Interviewer: How does a small protein hold a surface where exposed hydrophobic side chains lie beside arginines and polar groups? That is the problem posed by this site on a GAF domain-containing protein from Staphylococcus.

The target is: MNQIDFSQHDYQDEIDRIRHEYEFDFAGIALPSEDHVGTKIKWRYVSGNLNERYQRIVLRHGHGVAGNVMKTGKPMVIPDTTHHEIQSSLFNFPILMSEQITALIAIPLWHNHRVKGVLLLGQRNQKPLPQIARDLSLIKGIGGLTSEDKVML

The starting minibinder, 63 residues long, is: MEKIITLEELDKLGDKYSANDIFKTVKILKKNGFSDKEIEKKLTDYLRNFFPDEFKDYKVKLQ

In silico complex, binder last:
């Protein structure tokens, strides 16, 4: 019997390939786990990171980019983080601060109708989001996770 | 019991907790009209929520 254990899968090669293929400066996968307080979300895999500060970030449901996407099950697209309203809210988005992200797409990663992770793709230095990368269907699978809740097309 | 940390003390920790980015954000908030008290609350919440292992018992003062 072959069961997918998302906590044991090594996503590093997949995220490196996605970052390169879609020409992003940064890519990250956030995965949930449980601790004594409840669900904890951490950036478990990163590509193109400027430093290791992402490792210290702890996210809870509804907090930060990944916590928001986990809570809503909806993609988050910020085409320009240098906009006034985003800049005033940077304390809500620690990954944007630590990785100097100026544009991002963050998508939920689904398994069995549950959001099991978040993929973030980011640009720096006001580089725009690639048009093709906004087609979330192009990101079909990451270690058994999908970008869509339902595959019945 | 809450412990106090100042921006000067946070700066001494270096970029481990994005100190330079914190200072830039504080400057933006002041420019946008937030009071010192409002900024202290935002920064306190930021450290407690996102770096609880180190800062769950801390309160930020700007001075």
């Amino acid at each position: 019997m072959n069961q997918i254990d998302f906590s044991q899968h090594d996503y590093q090669d997949e995220i490196d390939r996605i970052r390169h293929e879609y020409e992003f400066d940064f890519a990250g996968i956030a995965l949930p786990s449980e601790d004594h307080v409840g669900t904890k979300i951490k950036w478990r895999y990163v590509s193109g990171n400027l430093n290791e500060r992402y490792q210290r970030i702890v996210l809870r449901h509804g907090h930060g980019v990944a916590g928001n996407v986990m809570k809503t099950g909806k993609p988050m697209v910020i085409p320009d983080t240098t906009h006034h309203e985003i800049q005033s809210s940077l304390f809500n988005f620690p990954i944007l601060m630590s990785e100097q992200i100026t544009a991002l797409i963050a998508i939920p990663l689904w398994h069995n109708h549950r959001v099991k992770g978040v993929l973030l793709l980011g640009q720096r230095n006001q580089k725009p989001l690639p048009q093709i990368a906004r087609d979330l269907s192009l990101i079909k699978g990451i270690g058994g996770l999908t970008s869509e809740d339902k595959v019945m097309l | 019991m809450e412990k106090i940390i100042t921006l000067e003390e946070l700066d001494k920790l270096g970029d481990k907790y994005s100190a330079n980015d914190i200072f830039k954000t504080v400057k933006i908030l002041k420019k946008n009209g937030f009071s010192d008290k409002e900024i202290e609350k935002k920064l306190t919440d930021y450290l407690r929520n996102f770096f609880p292992d180190e800062f769950k018992d801390y309160k930020v003062k700007l001075q």

Designer: Every structure and binding outcome here is a computed prediction, with no measurement behind it. At the start, the binder's second and third helices gather around target F91, with P94 and M97 nearby. One binder loop meets target R53 and R56, while binder F50, F51 and P52 follow the target loop from I57 to L59. Each mutant carries swaps in the binder and is compared with the parent sequence, the best design so far.

Interviewer: What does P52G do?

Designer: Predicted binding is greatly reduced. Proline, in the loop after helix 3, rests against target V58, but the glycine mutant has no reliable pose. Losing the ring probably costs both a nonpolar contact and backbone rigidity.

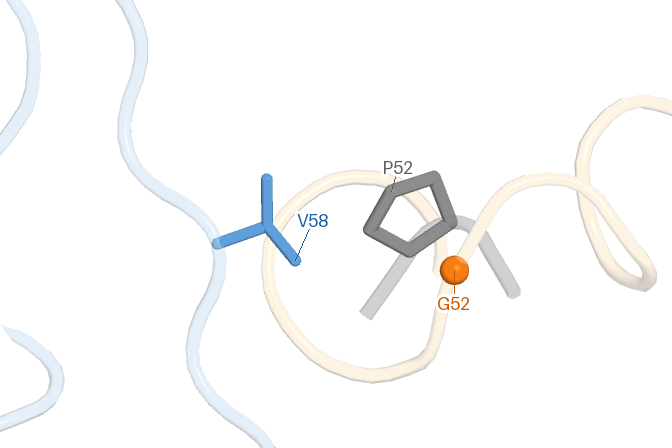
P52G near target V58, with the mutant laid onto the parent's pose; close-ups show old side chains in gray, new ones in orange and target residues in blue. These views use one predicted model apiece and draw its polar contacts as dashes; the text counts only contacts that most of the models share.

Interviewer: And D21E, in helix 2?

Designer: The modelled interface improves greatly, and this becomes the parent sequence. Aspartate forms a salt bridge with target R53 and touches M97. Glutamate gives up that bridge and lies against target M97 and Q100, while binder I22 gains contact with M97 and binder F34 with target S88. The longer side chain may let the helix settle more snugly.

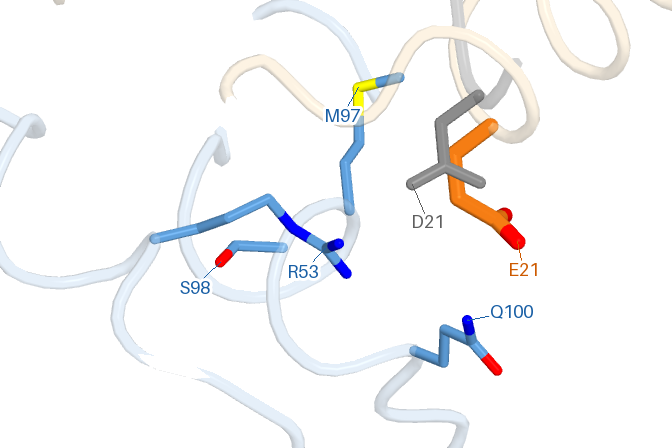
D21E with target R53, M97, S98 and Q100.

Interviewer: What about N32F, further along that helix?

Designer: Predicted binding is sharply reduced. Asparagine hydrogen-bonds to target S88, which a phenyl ring cannot do, and the mutant finds no convincing placement. That leaves the cause uncertain.

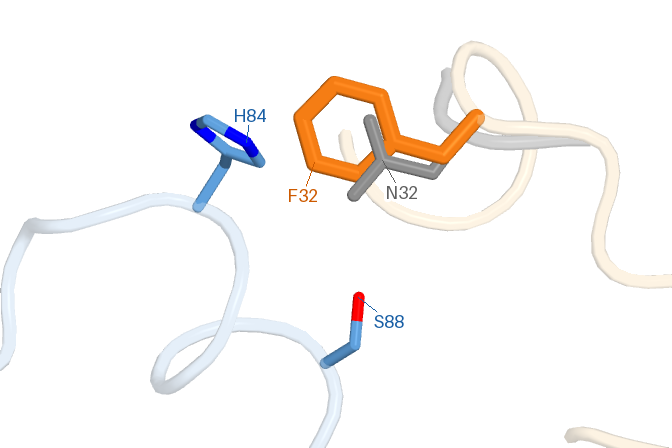
N32F near target H84 and S88, with the mutant laid onto the parent's pose.

Interviewer: How does S18G fare, in the loop before helix 2?

Designer: Predicted binding is improved, so the swap joins the parent sequence. Serine hydrogen-bonds to target R53, whereas glycine only grazes it. Binder E21 now forms a salt bridge with R53, though the packing of E21 on target Q100 and of binder I22 on target M97 is lost. Removing serine may free the arginine for a charged partner.

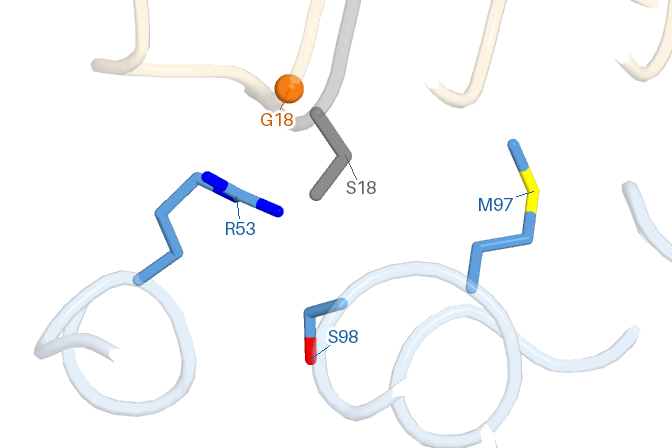
S18G with target R53, M97 and S98.

Interviewer: What happens with V26I+I28T+N32F, all in helix 2?

Designer: The modelled interface improves, and all three swaps are carried forward. Binder positions 26 and 28 withdraw to glancing contacts with target F91 and Q87, respectively. F32 trades asparagine's hydrogen bond for a broad face against target H84, Q87 and S88. Since N32F alone fares badly in an earlier parent, its effect seems to depend on context. The smaller T28 might make room, but no swap can take sole credit.

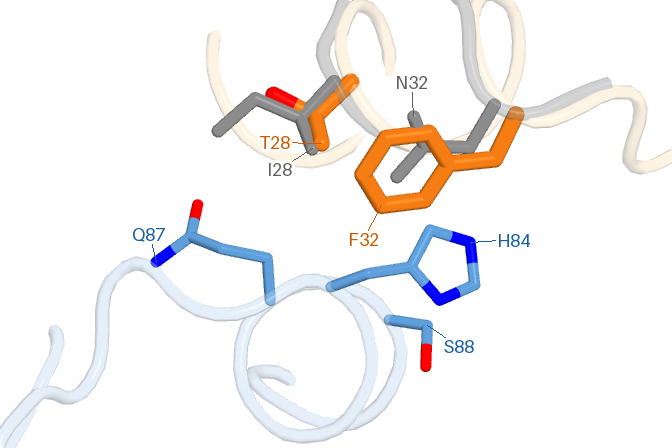
N32F and I28T with target H84, Q87 and S88.

Interviewer: What does D15A do, in the loop before helix 2?

Designer: It leaves predicted binding much reduced. Aspartate holds target R53 through both a backbone hydrogen bond and a salt bridge, and alanine keeps only the former. Binder F34 also loses target S88, and binder F50 loses target G64. The charge pair may help position the whole binder.

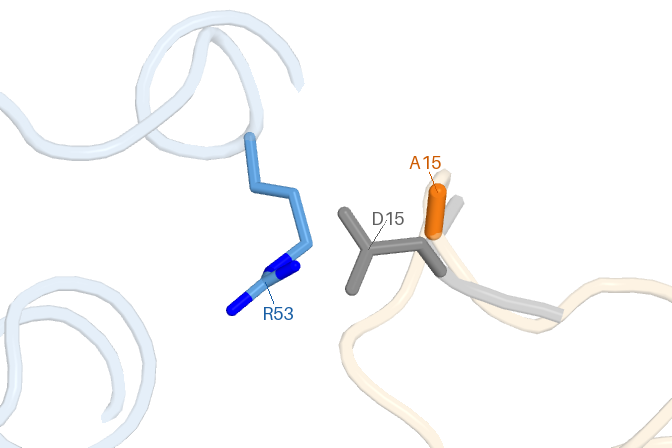
D15A with target R53.

Interviewer: And D15E+I22F+N49S?

Designer: The modelled interface deteriorates badly, with no dependable pose. In the parent, binder D15 pairs with target R53, I22 lies against target F91, and N49 skims target V58 and H63. A longer acid could misplace the charge, or the new ring could crowd F91, but these effects cannot be separated.

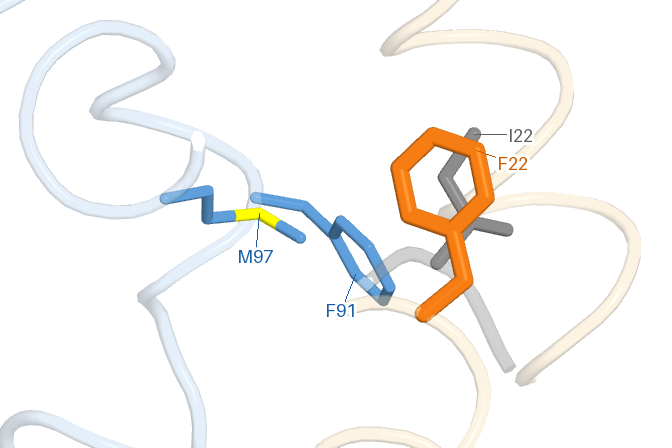
I22F with target F91 and M97.

Interviewer: What about F34M+F50L+F51Y?

Designer: Predicted binding is heavily reduced. At the end of helix 3, binder F50 touches target L59, H63, G64, N92 and P94, and its backbone hydrogen-bonds to V58. Leucine loses that bond and reaches only I57 and P94. In the binder's loops, Y51 keeps target R56 but loses I57, and M34 hardly meets target S88. Binder K16 and Y17 also leave R56, which gains a salt bridge from binder E54. Lost aromatic packing is a plausible cause, though the blame may be shared.

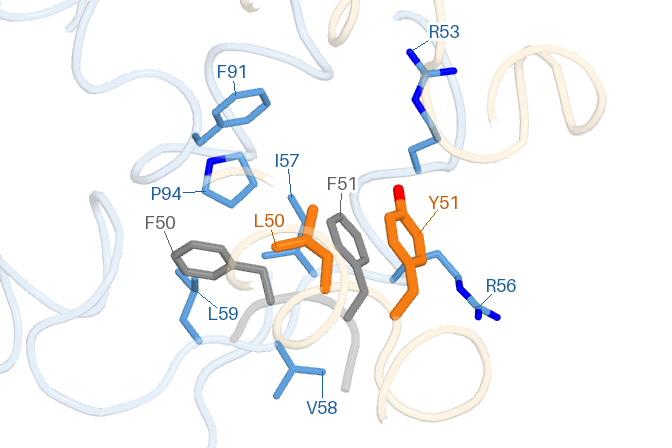
F50L and F51Y with target R53, R56, I57, V58, L59, F91 and P94.

Interviewer: How does Y17W+G18Y+I22K come out?

Designer: The modelled interface deteriorates greatly. Binder position 17 moves from target R56 to N51, M97, S98 and Q100. Y18 presses against target R53, and binder D15 loses its backbone bond to that arginine. K22 only brushes target F91 and M97, replacing isoleucine's firm contact with F91. Bulk in the loop and a charge beside a hydrophobic patch may both disturb the fit.

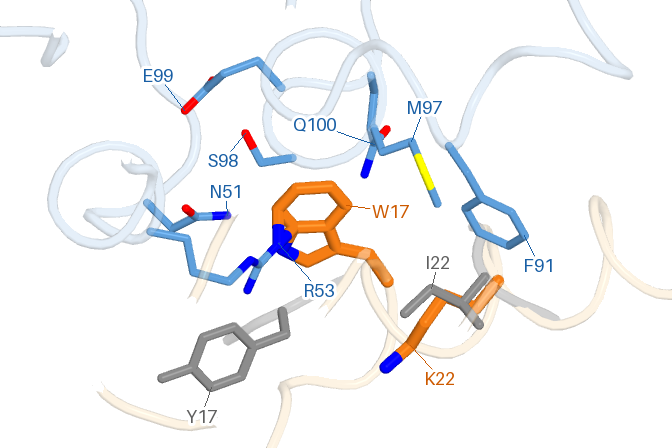
Y17W and I22K with target N51, R53, F91, M97, S98, E99 and Q100, with the old binder laid onto the new pose.

Interviewer: What does T25F do, in the middle of helix 2?

Designer: Predicted binding is strongly reduced. Threonine sits against target F91, and with phenylalanine there the binder has no trustworthy placement. Aromatic rings often pack well together, but this space may be too tight for another.

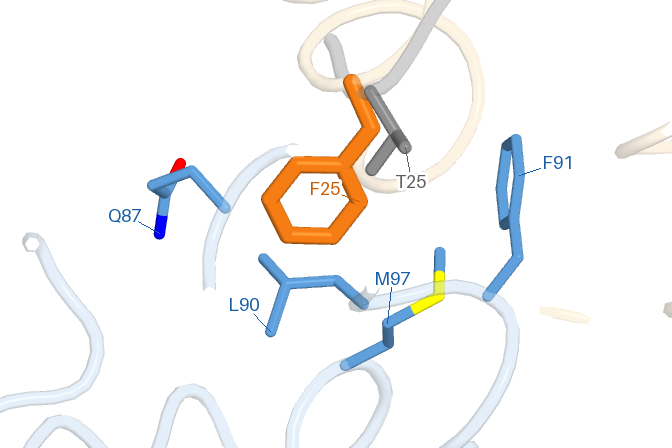
T25F with target Q87, L90, F91 and M97.

Interviewer: And E21H+N49K+P52L?

Designer: The modelled interface deteriorates severely, and the pose is uncertain. The parent's E21 pairs with target R53, touches M97 and hydrogen-bonds to Q100, and histidine removes its negative charge. The mutant also puts lysine near target H63 and replaces the proline against target V58. Any of these could contribute.

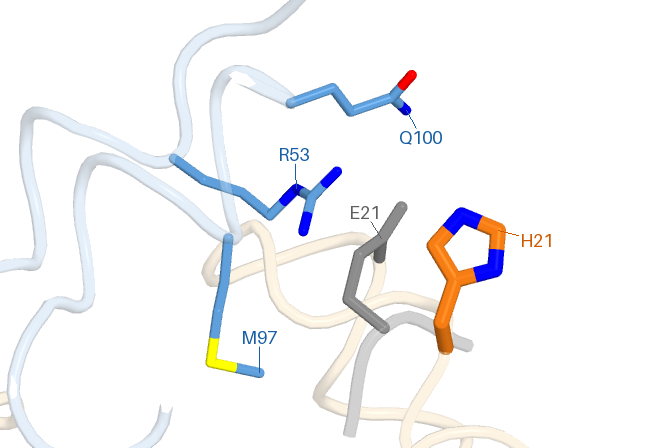
E21H near target R53, M97 and Q100, with the mutant laid onto the parent's pose.

Interviewer: What about N49Q, in helix 3?

Designer: Predicted binding is essentially unchanged, so the parent sequence stays. Asparagine only skims target V58 and H63, while the longer glutamine lies against H63 and hydrogen-bonds to it. Such a bond may gain little because both partners give up bonds to water.

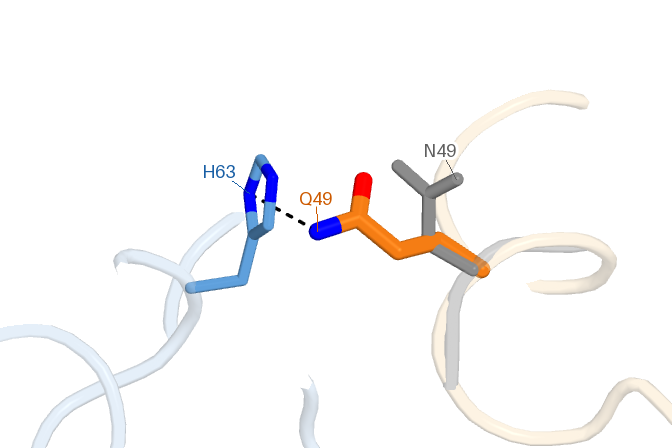
N49Q with target H63.

Interviewer: How does P52L fare alone?

Designer: Predicted binding is greatly reduced. Leucine touches target V58 just as proline does, but binder F51 loses target I57, F50 loses G64 and F32 loses S88. New polar links from binder Y17 and E54 to target R56 do not compensate. Together with the glycine result, this suggests that proline matters for the shape it gives the loop.

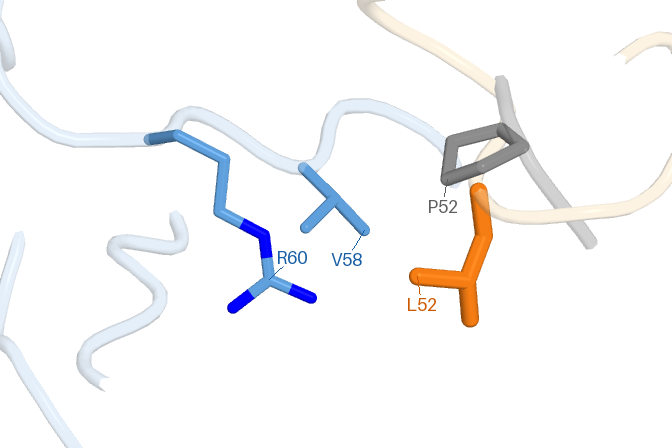
P52L with target V58 and R60.

Interviewer: What happens with T25Y?

Designer: The modelled interface deteriorates greatly. Threonine meets only target F91, whereas tyrosine touches Q87, L90, F91 and M97 and hydrogen-bonds to the target backbone from Q87 to L90. Binder K42 gains contact with F91, while binder E21 loses M97. The added contacts do not explain the outcome, though the ring may wedge helix 2 out of place.

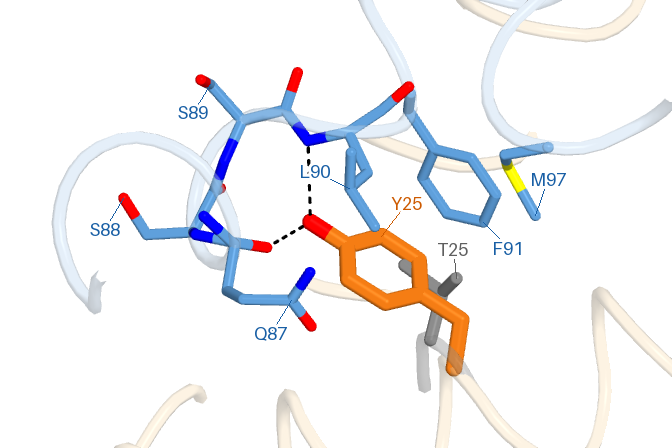
T25Y with target Q87, S88, S89, L90, F91 and M97.

Interviewer: And D15I+K42V+L43E?

Designer: Predicted binding is sharply reduced, and no reliable pose emerges. Isoleucine removes the charge that pairs with target R53. In helix 3, binder K42 has only light contact with target S88 and F91, but L43 packs directly against F91. An acid there is probably costly, although this mutant does not isolate it.

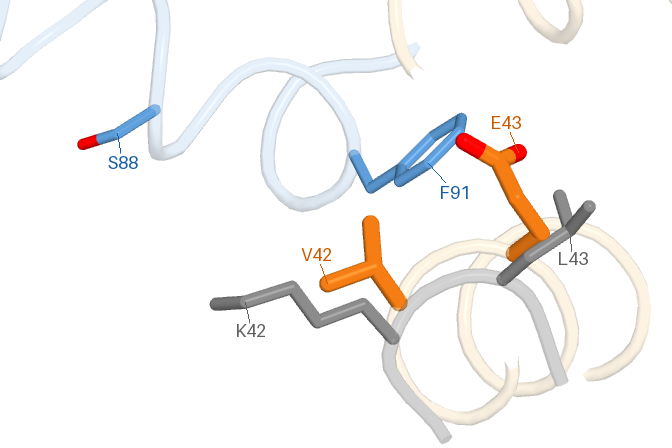
K42V and L43E near target S88 and F91, with the mutant laid onto the parent's pose.

Interviewer: What does T25H+F34L+L43F do?

Designer: The modelled interface deteriorates by a wide margin. Binder H25 keeps target F91 and adds L90, and binder F43 still touches F91. However, L34 loses phenylalanine's contact with target S88, and binder E21 leaves target M97. Crowding around F91 would fit the other rings at position 25, but the other swaps may matter too.

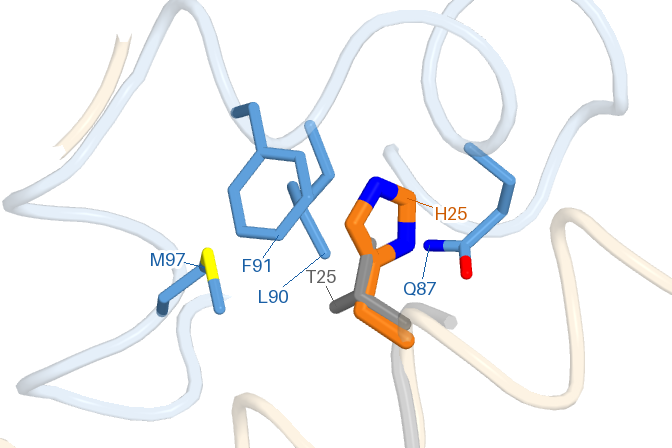
T25H with target Q87, L90, F91 and M97.

Interviewer: What about F50S?

Designer: Predicted binding is much reduced. Serine preserves the backbone hydrogen bond with target V58 and the contact with P94, but loses L59, H63, G64 and N92. The backbone bond alone appears insufficient without a large side chain filling that space.

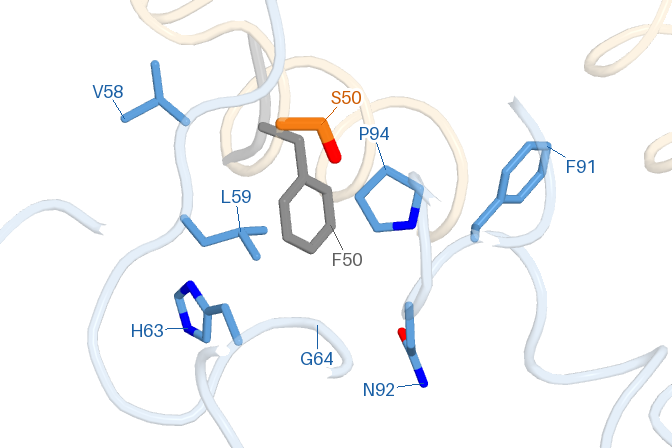
F50S with target V58, L59, H63, G64, F91, N92 and P94.

Interviewer: How does T25V come out?

Designer: Predicted binding is about the same, and the swap is not kept. Valine replaces threonine's hydroxyl with a methyl group, retaining target F91 and adding L90 and M97. Their similar shapes suggest that size matters more than polarity here.

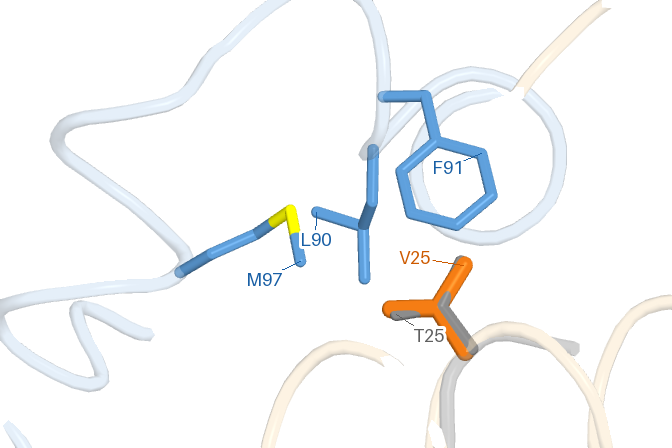
T25V with target L90, F91 and M97.

Interviewer: And E21D+K42F+Y46F?

Designer: The modelled interface deteriorates steeply, leaving no credible pose. The mutant shortens the acid that reaches target R53, M97 and Q100, and adds a ring near target S88 and F91. It also strips the hydroxyl from binder Y46, which lies against target F91, P94 and M97. Reversing D21E is a likely contributor, but the other swaps cannot be excluded.

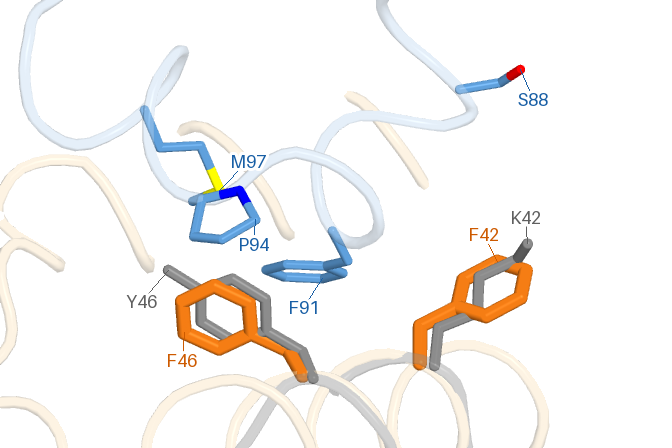
Y46F and K42F near target S88, F91, P94 and M97, with the mutant laid onto the parent's pose.

Interviewer: Which design is best overall?

Designer: It carries S18G+D21E+V26I+I28T+N32F. Predicted binding is greatly improved over the start, and the interface is modelled with confidence.

Its sequence is: MEKIITLEELDKLGDKYGANEIFKTIKTLKKFGFSDKEIEKKLTDYLRNFFPDEFKDYKVKLQ

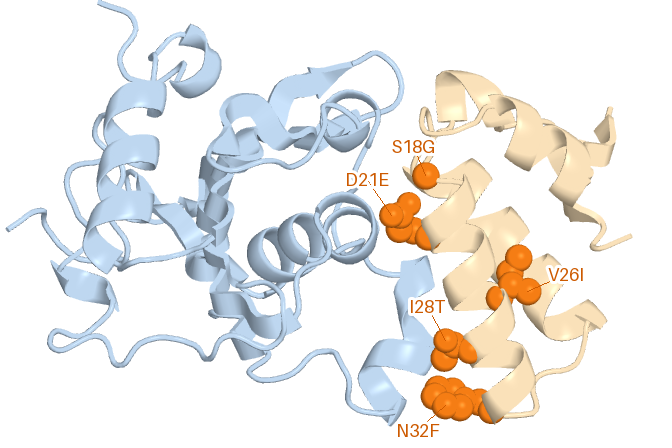
The whole final complex, with the target in pale blue, the binder in pale orange and side chains that differ from the start as orange spheres.

Interviewer: What does this target want from a binder?

Designer: The predictions favor acids facing target R53, with aspartate at binder position 15, glutamate at 21 and glycine between them at 18. Around target F91, they favor the largely nonpolar cradle of binder I22, L29, L43 and Y46, with a small branched threonine or valine at 25. Along the target's V58 loop, they favor phenylalanine at binder position 50 and proline at 52, while binder Y17 and F51 lie against target R56. Binder F32 and F34 cover the area around target S88, though F32 is supported only alongside G18, I26 and T28.

The predictions argue against rings at binder position 25, shrinking F50, replacing P52 or removing the charge at 15. Less certainly, they discourage new charges against target F91. Extra contacts appear to be worth little if they disturb those already holding the binder in place.